# A nanobody against a Secretin/TonB short N-terminal domain

The surface our binder covers consists of a helix, a loop leading out of it and a strand running alongside, with small and hydrophobic side chains set among polar and positively charged ones. It belongs to the Secretin/TonB short N-terminal domain-containing protein of Sphingomonas sp. Leaf231. All structures and binding effects described here come from computational prediction, not from laboratory measurement.

Target sequence, possibly one domain of the protein: MLHSAIWPIIAATWLMGAAPLSSRDAAAQIWQFDIPQQGAAGGIAAFSRQAMTVQLLAARDAVQGRRTNRLHGGYSVEAGLTKLLRGSGLRWLRTGPTTYSVVSVDKDHRQ

Starting nanobody, 118 residues: QVQLVESGGGLVQAGGSLRLSCAASGSTSSILKMGWYRQAPGKERELVAAINTGGDKTYYADSVKGRFTISRDNAKNTVYLQMNSLKPEDTAVYYCAAFENFPFGTYWGQGTQVTVSS

Modelled complex:
């Protein structure tokens, strides 16, 4: 199910290390990236290392066997994730002020 | 399967210094970055400083820049937070966090109290 999380200002996820949304908009912060095209596990890990304030969550089964794009230059987290994951079979969801989940595109949602 | 143990908290006068340590043990090869968070009573937990595994990138919250320094000893799987010029506003429980590659997620320590009196 592709639900954007409600606009939670305060959630358990926030207590697990998210910066307060009211102190800065983490989604607007620009980070510098230098990530080669590679297996998705490596690309997502590189993204997480370079966007220092952001937490990424992904299941091993979701990323296994997929590849992510090259990402070079300054991007917001959401713009960067979109470019990183384009065509990979993965997509992102914002699950807290600085927390994002990477999940597979639901291709088998049928009857 | 990562355990984090913080130490070095305590009571200190304003203007003083403390050094926090966070030793990581267990399956540490998948850790991408480590950091320090703090939570004061009645406030949200906030990121104070972070360092990646290679030690070549750091982050500091604006409120601590120039006063706090994060560093890493890879041989000991330990990160340190050197806190100088402490202010009463720095009073909080400080938590160590480690961010893992697979599964992607976060491990937290138990926290160490830092109290800065005027």
């Amino acid at each position: 199910m592709l639900h954007s999380a409600i606009w939670p200002i305060i959630a358990a996820t926030w207590l697990m290390g998210a910066a307060p949304l009211s102190s800065r908009d983490a989604a607007a912060q620009i980070w510098q990236f230098d990530i080669p095209q590679q297996g998705a596990a490596g690309g997502i890990a590189a993204f997480s290392r370079q966007a220092m304030t952001v937490q990424l969550l992904a299941a091993r089964d979701a990323v296994q066997g997929r590849r992510t794009n090259r990402l070079h230059g300054g991007y917001s987290v959401e713009a960067g994730l979109t470019k990183l994951l384009r065509g990979s079979g993965l997509r992102w969801l914002r699950t807290g002020p600085t927390t994002y989940s990477v999940v597979s595109v639901d291709k088998d949602h049928r009857q | 399967q990562v355990q984090l143990v913080e130490s070095g908290g305590g009571l200190v006068q304003a203007g003083g210094s403390l050094r926090l340590s966070c030793a990581a043990s267990g399956s540490t090869s998948s850790i991408l970055k480590m950091g320090w968070y703090r939570q004061a009573p009645g406030k949200e937990r906030e990121l104070v400083a972070a360092i990646n595994t290679g030690g070549d990138k750091t982050y500091y919250a604006d409120s601590v820049k120039g006063r706090f320094t994060i560093s890493r000893d890879n041989a000991k799987n330990t990160v340190y937070l050197q806190m100088n010029s402490l202010k009463p506003e720095d009073t909080a429980v400080y938590y160590c966090a480690a961010f893992e590659n697979f599964p992607f997620g976060t491990y937290w320590g138990q926290g160490t109290q830092v109290t800065v009196s005027s």

Numbering is sequential along each chain, with no antibody scheme applied. On the target, Ala41, Ile44, Ala45, Ser48 and Arg49 are helical, Met52 and Thr53 lie in the loop, and Gln55 to Ala58 form the strand, with Arg60 just beyond. Every edit is in the binder, and each variant is built on and compared with the incumbent, the best design so far.

## CDR2 near the end of the target helix

N52R/E100S, in CDR2 and CDR3 respectively, likely favors complex formation. The starting design has no convincing placement on the target, whereas here binder Arg52 lies against target Arg49 and Met52, and binder Ser100 makes no lasting contact. Arginine's long side chain offers packing surface, which may offset the cost of neighboring another positive charge. Neither edit can be credited alone, and both pass into the new incumbent.

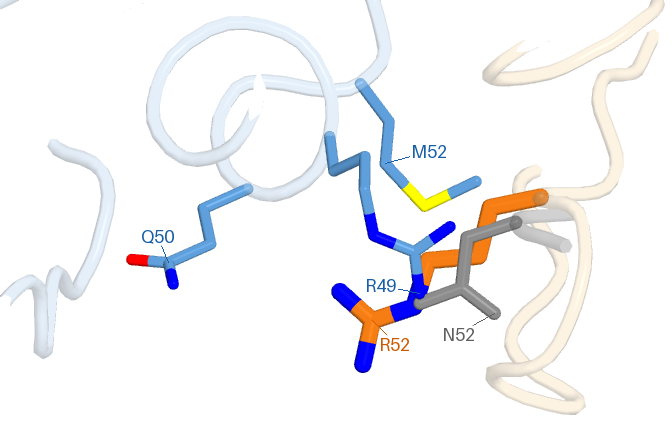
Close-up of N52R with target Arg49, Gln50 and Met52, showing the old side chain in gray, the new one in orange and target residues in blue. These views use one predicted model apiece and draw its polar contacts as dashes; the text counts only contacts that most of the models share.

For G54L, the predicted binding verdict is worse. Binder Gly54 has no consistent target contact, yet with leucine there the model can no longer place the nanobody reliably. A bulky hydrophobic group may suit this spot near target Arg49 poorly. Glycine stays.

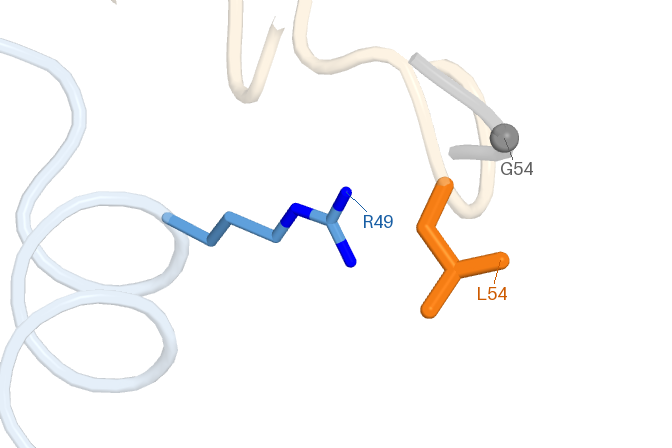
Close-up of G54L with target Arg49.

## CDR3 along the target strand

The computed binding call for T106S is essentially no change. Binder Thr106 grazes target Gln55 and Leu57, while serine grazes only Leu57. Elsewhere, binder Lys57 settles against target Met52, and binder Phe104 loses a backbone hydrogen bond to target Ala58. Threonine's extra methyl group seems to matter little at this stage, and the incumbent stands.

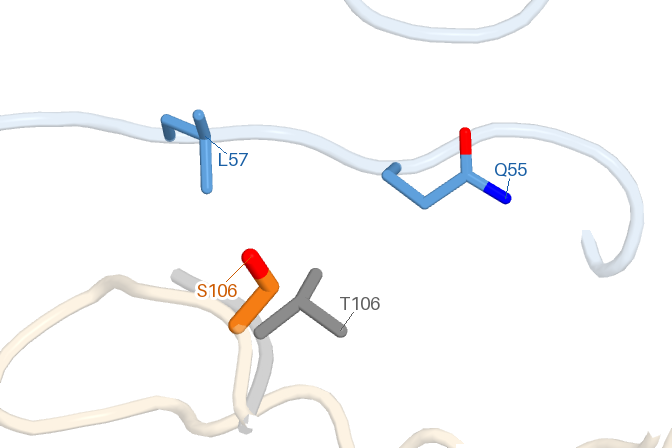
Close-up of T106S with target Gln55 and Leu57.

With F102L, the binder is predicted to bind the target far more readily. Binder Phe102 rests on target Ala41, Arg60 and Val63. Leucine gives up Val63, keeps the others and adds a hydrogen bond from its backbone to Arg60, while binder Thr106 gains one to target Gln55. The smaller side chain plausibly lets CDR3 seat itself where these polar groups can pair. This variant becomes the incumbent.

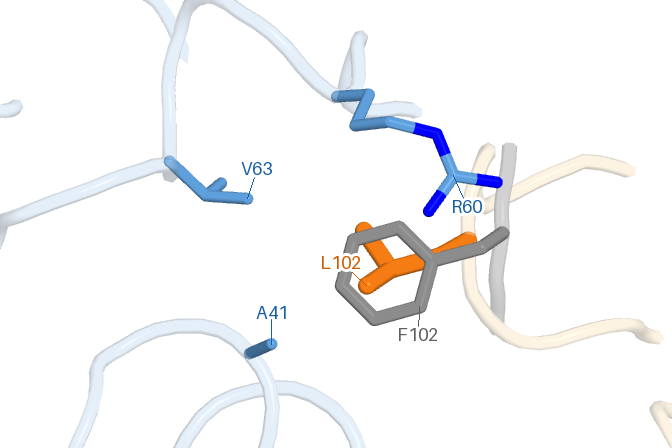
Close-up of F102L with target Ala41, Arg60 and Val63.

## The binder loops around target Arg49, Met52 and Arg60

I51L likely disfavors complex formation, and by a large margin. Either side chain at this CDR2 position only brushes target Met52, so the contacts do not explain the result. Isoleucine's branching next to the backbone may help hold the loop in shape, and it is retained.

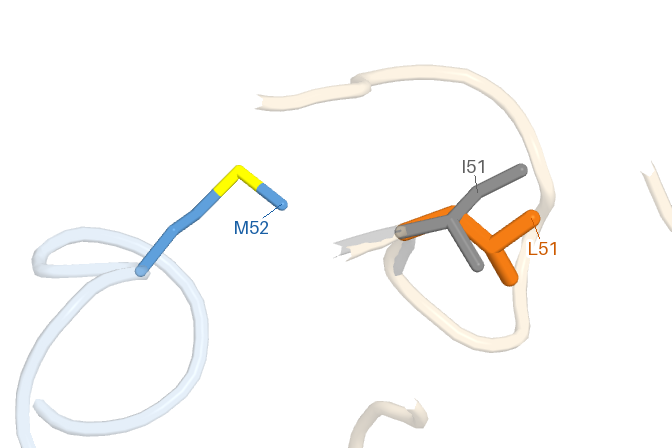
Close-up of I51L with target Met52.

The modelled verdict on D56R/P103I is much weaker binding. In the incumbent, binder Asp56 lightly touches target Arg49, and binder Pro103 lightly touches target Ala58 and Arg60; the variant has no dependable docking geometry. Reversing a charge near Arg49 could cause repulsion, and removing proline could loosen CDR3. We cannot separate these possibilities, and neither edit is kept.

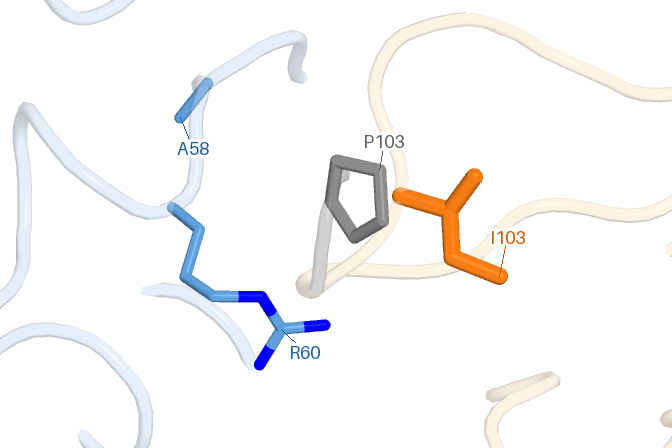
Close-up of P103I with target Ala58 and Arg60, the variant laid onto the earlier design's pose.

For G54D, the predicted binding call is no change. Where glycine has no stable contact, binder Asp54 lies against target Arg49 and forms a salt bridge with it. However, binder Arg52 loses its hydrogen bond to the Arg49 backbone, and the backbone of binder Thr53 also lets go of Arg49. The exchange appears to cancel out, so Gly54 remains. Notice that the position can accept a side chain, which suggests that leucine's problem is its hydrophobic character or shape.

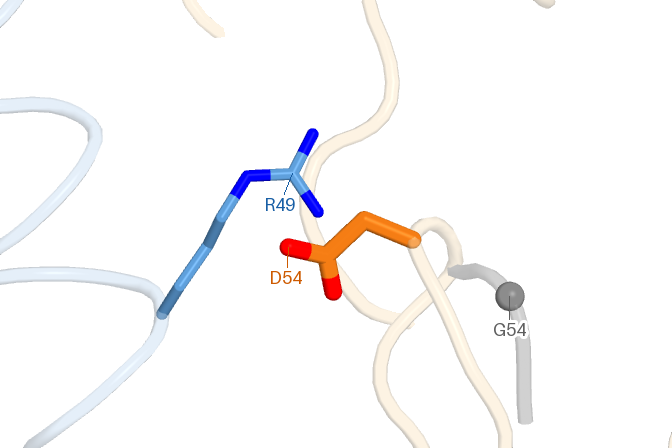
Close-up of G54D with target Arg49.

Carrying T58S, the binder is expected to engage the target less readily. Threonine and serine at this CDR2 position both make only glancing contact with target Met52, leaving no clear explanation at the interface. Threonine's greater preference for extended backbone may help support the loop, and it stays.

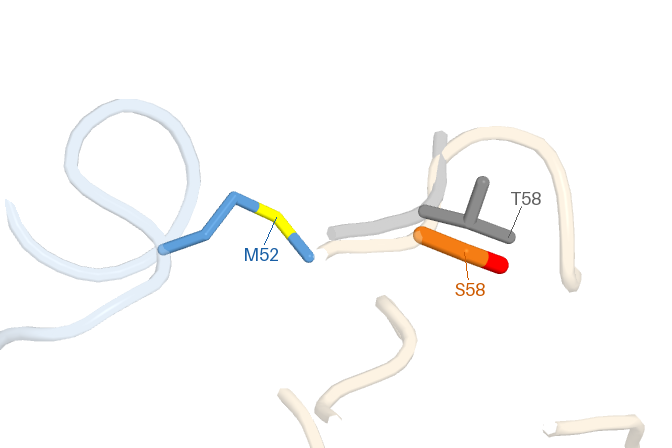
Close-up of T58S with target Met52.

## The target strand and the loop before it

G105K likely favors complex formation. This CDR3 position skims target Leu56 and Leu57 both before and after, so no new contact accounts for the gain. Replacing a flexible glycine may steady the loop, though that is only an inference. Lys105 joins the incumbent.

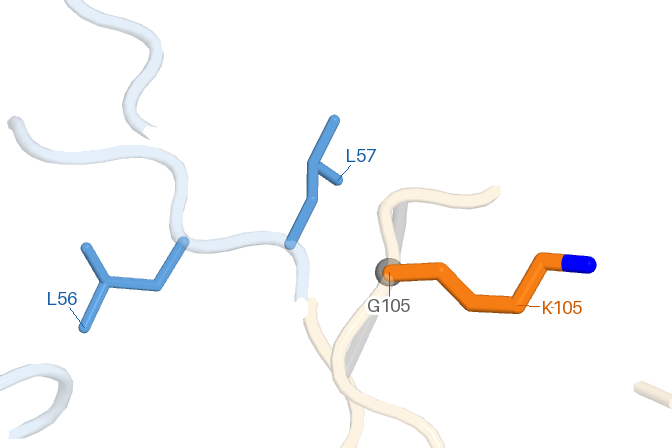
Close-up of G105K with target Leu56 and Leu57.

The computed verdict for Y59V is poorer binding. Valine in this CDR2 position keeps tyrosine's partners, target Trp31, Met52 and Thr53, and binder Lys33 and Lys57 even gain packing against Met52. A broad aromatic ring probably covers this patch more fully than a short branched side chain can. Tyr59 is retained.

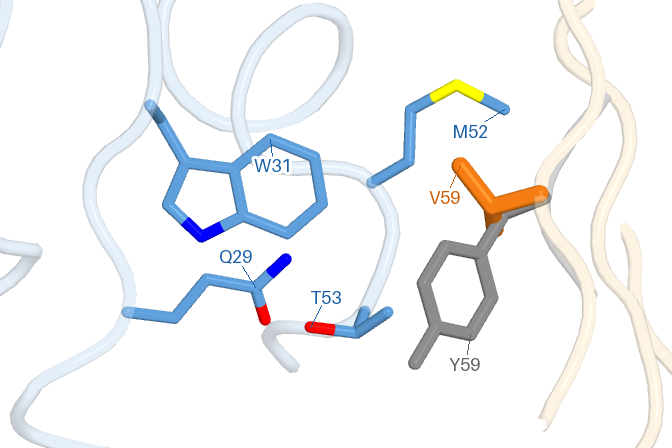
Close-up of Y59V with target Gln29, Trp31, Met52 and Thr53.

## The target helix and its neighbors

The modelled call for G54D, now made alongside Lys105, is no change. Binder Asp54 again gains packing and a salt bridge with target Arg49, which glycine lacks, while binder Arg52 and Thr53 lose their hydrogen bonds to that residue. The same trade appears in both backgrounds, and the incumbent is unchanged.

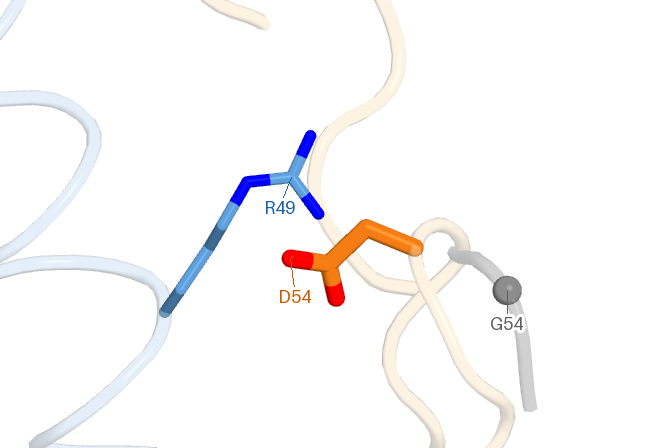
Close-up of G54D with target Arg49.

With F104I, the binder is predicted to bind far less readily. Binder Phe104, in CDR3, spans target Ala41, Ile44 and Ala45 on the helix and Leu57 and Ala58 on the strand, and its backbone hydrogen-bonds to that of Ala58. With isoleucine, no reliable arrangement of the complex emerges. The small alanines seem to leave room for a large flat ring that isoleucine cannot replace, so Phe104 stays.

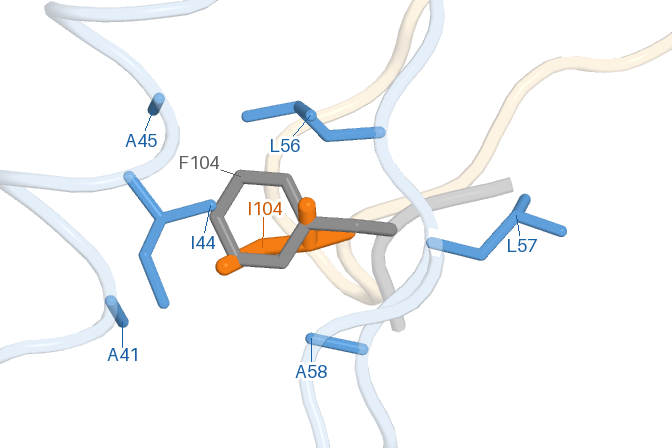
Close-up of F104I with target Ala41, Ile44, Ala45, Leu56, Leu57 and Ala58.

G55D likely leaves complex formation about where it is. Binder Gly55, in CDR2, has no persistent contact, whereas aspartate forms a salt bridge with target Arg49, and binder Lys57 comes to rest on target Met52. An exposed salt bridge must compete with water, which may explain the lack of benefit. The edit is not adopted.

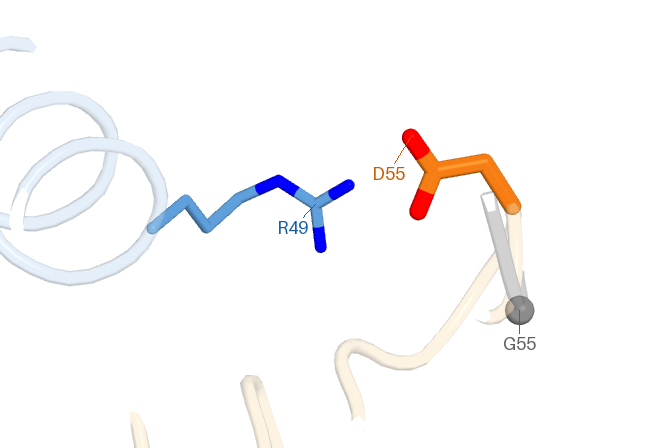
Close-up of G55D with target Arg49.

The predicted verdict for R52N/F104L is much worse binding. Binder Asn52 keeps target Met52 but loses arginine's packing and hydrogen bond with Arg49. Binder Leu104 retains packing on target Leu57 and Ala58, but loses the helix and the backbone bond to Ala58. Binder Leu32 and Thr53 also lose backbone hydrogen bonds to Arg49, and binder Tyr59 leaves target Trp31, while binder Lys57 gains contact with Met52. The interface appears to loosen broadly, though this variant cannot apportion the effect between its edits. Both are discarded.

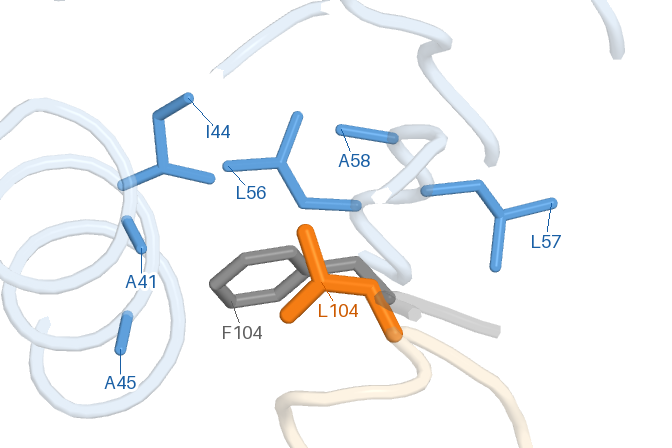
Close-up of F104L with target Ala41, Ile44, Ala45, Leu56, Leu57 and Ala58.

## CDR3 between the target strand and helix

The computed binding call for F99L is a large loss. Both side chains sit against target Gln55, so the partner alone does not explain it. The ring may cover the glutamine better or brace CDR3 from within. The incumbent keeps Phe99.

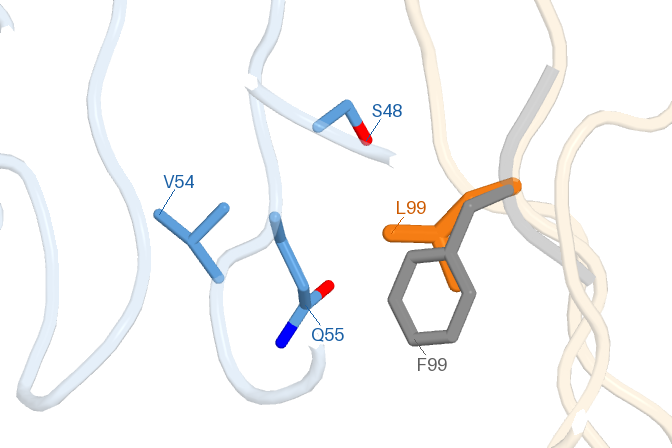
Close-up of F99L with target Ser48, Val54 and Gln55.

Given F104L alone, the binder is expected to bind much less readily. Leucine holds on to target Ile44, Ala45 and Ala58, including the backbone hydrogen bond, but loses Ala41 and Leu57. Binder Leu102 also leaves Ala41, and binder Arg52 and Thr53 lose their hydrogen bonds to target Arg49, although binder Lys33 gains packing on Met52. As with isoleucine, a smaller aliphatic group seems unable to fill the ring's place, and Phe104 remains. Since this edit suffices for a large predicted loss, the paired variant tells us little about R52N itself.

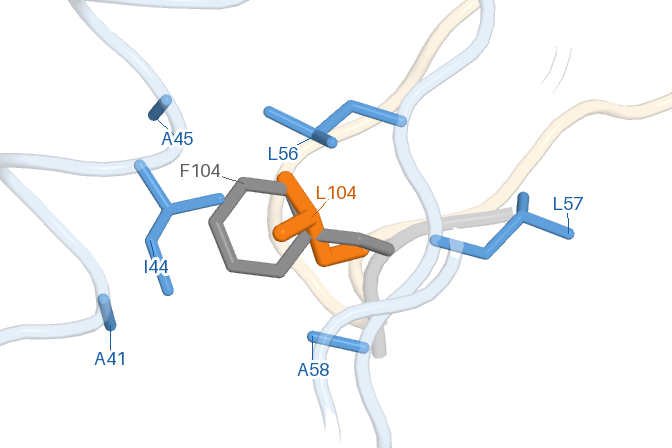
Close-up of F104L with target Ala41, Ile44, Ala45, Leu56, Leu57 and Ala58.

## What this target wants from a binder

The best design overall carries N52R/E100S/F102L/G105K. It has a confidently modelled interface and is predicted to bind far better than the start.

Final sequence: QVQLVESGGGLVQAGGSLRLSCAASGSTSSILKMGWYRQAPGKERELVAAIRTGGDKTYYADSVKGRFTISRDNAKNTVYLQMNSLKPEDTAVYYCAAFSNLPFKTYWGQGTQVTVSS

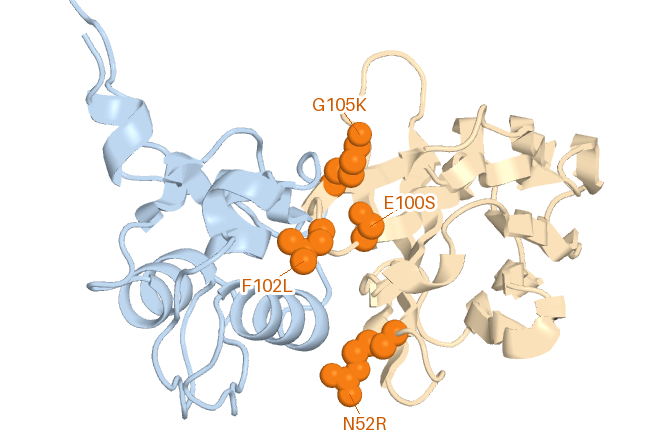
The whole final complex, with the target in pale blue, the binder in pale orange and side chains that differ from the start as orange spheres.

In CDR3, the predictions favor phenylalanine at binder position 104, bridging the target's helix and strand, and at 99, against target Gln55. They prefer the smaller leucine at 102, beside target Ala41 and Arg60, and lysine over glycine at 105. Binder Thr106 adds a hydrogen bond to Gln55.

Around the target loop, they favor aromatic binder Tyr59 over valine, and the branched Ile51 and Thr58 over their close relatives. Binder Arg52, introduced together with Ser100, hydrogen-bonds to target Arg49, as do the backbones of binder Leu32 and Thr53. Binder Lys33 hydrogen-bonds to the target backbone at Ser48, Ala51, Met52 and Val54, and framework Leu47 rests on target Thr53, though no edit tests either.

The predictions argue against shrinking the rings at binder positions 59, 99 and 104, placing leucine at 54, or combining D56R with P103I. Aspartate at 54 or 55 is tolerated, but its salt bridge with target Arg49 brings no predicted gain.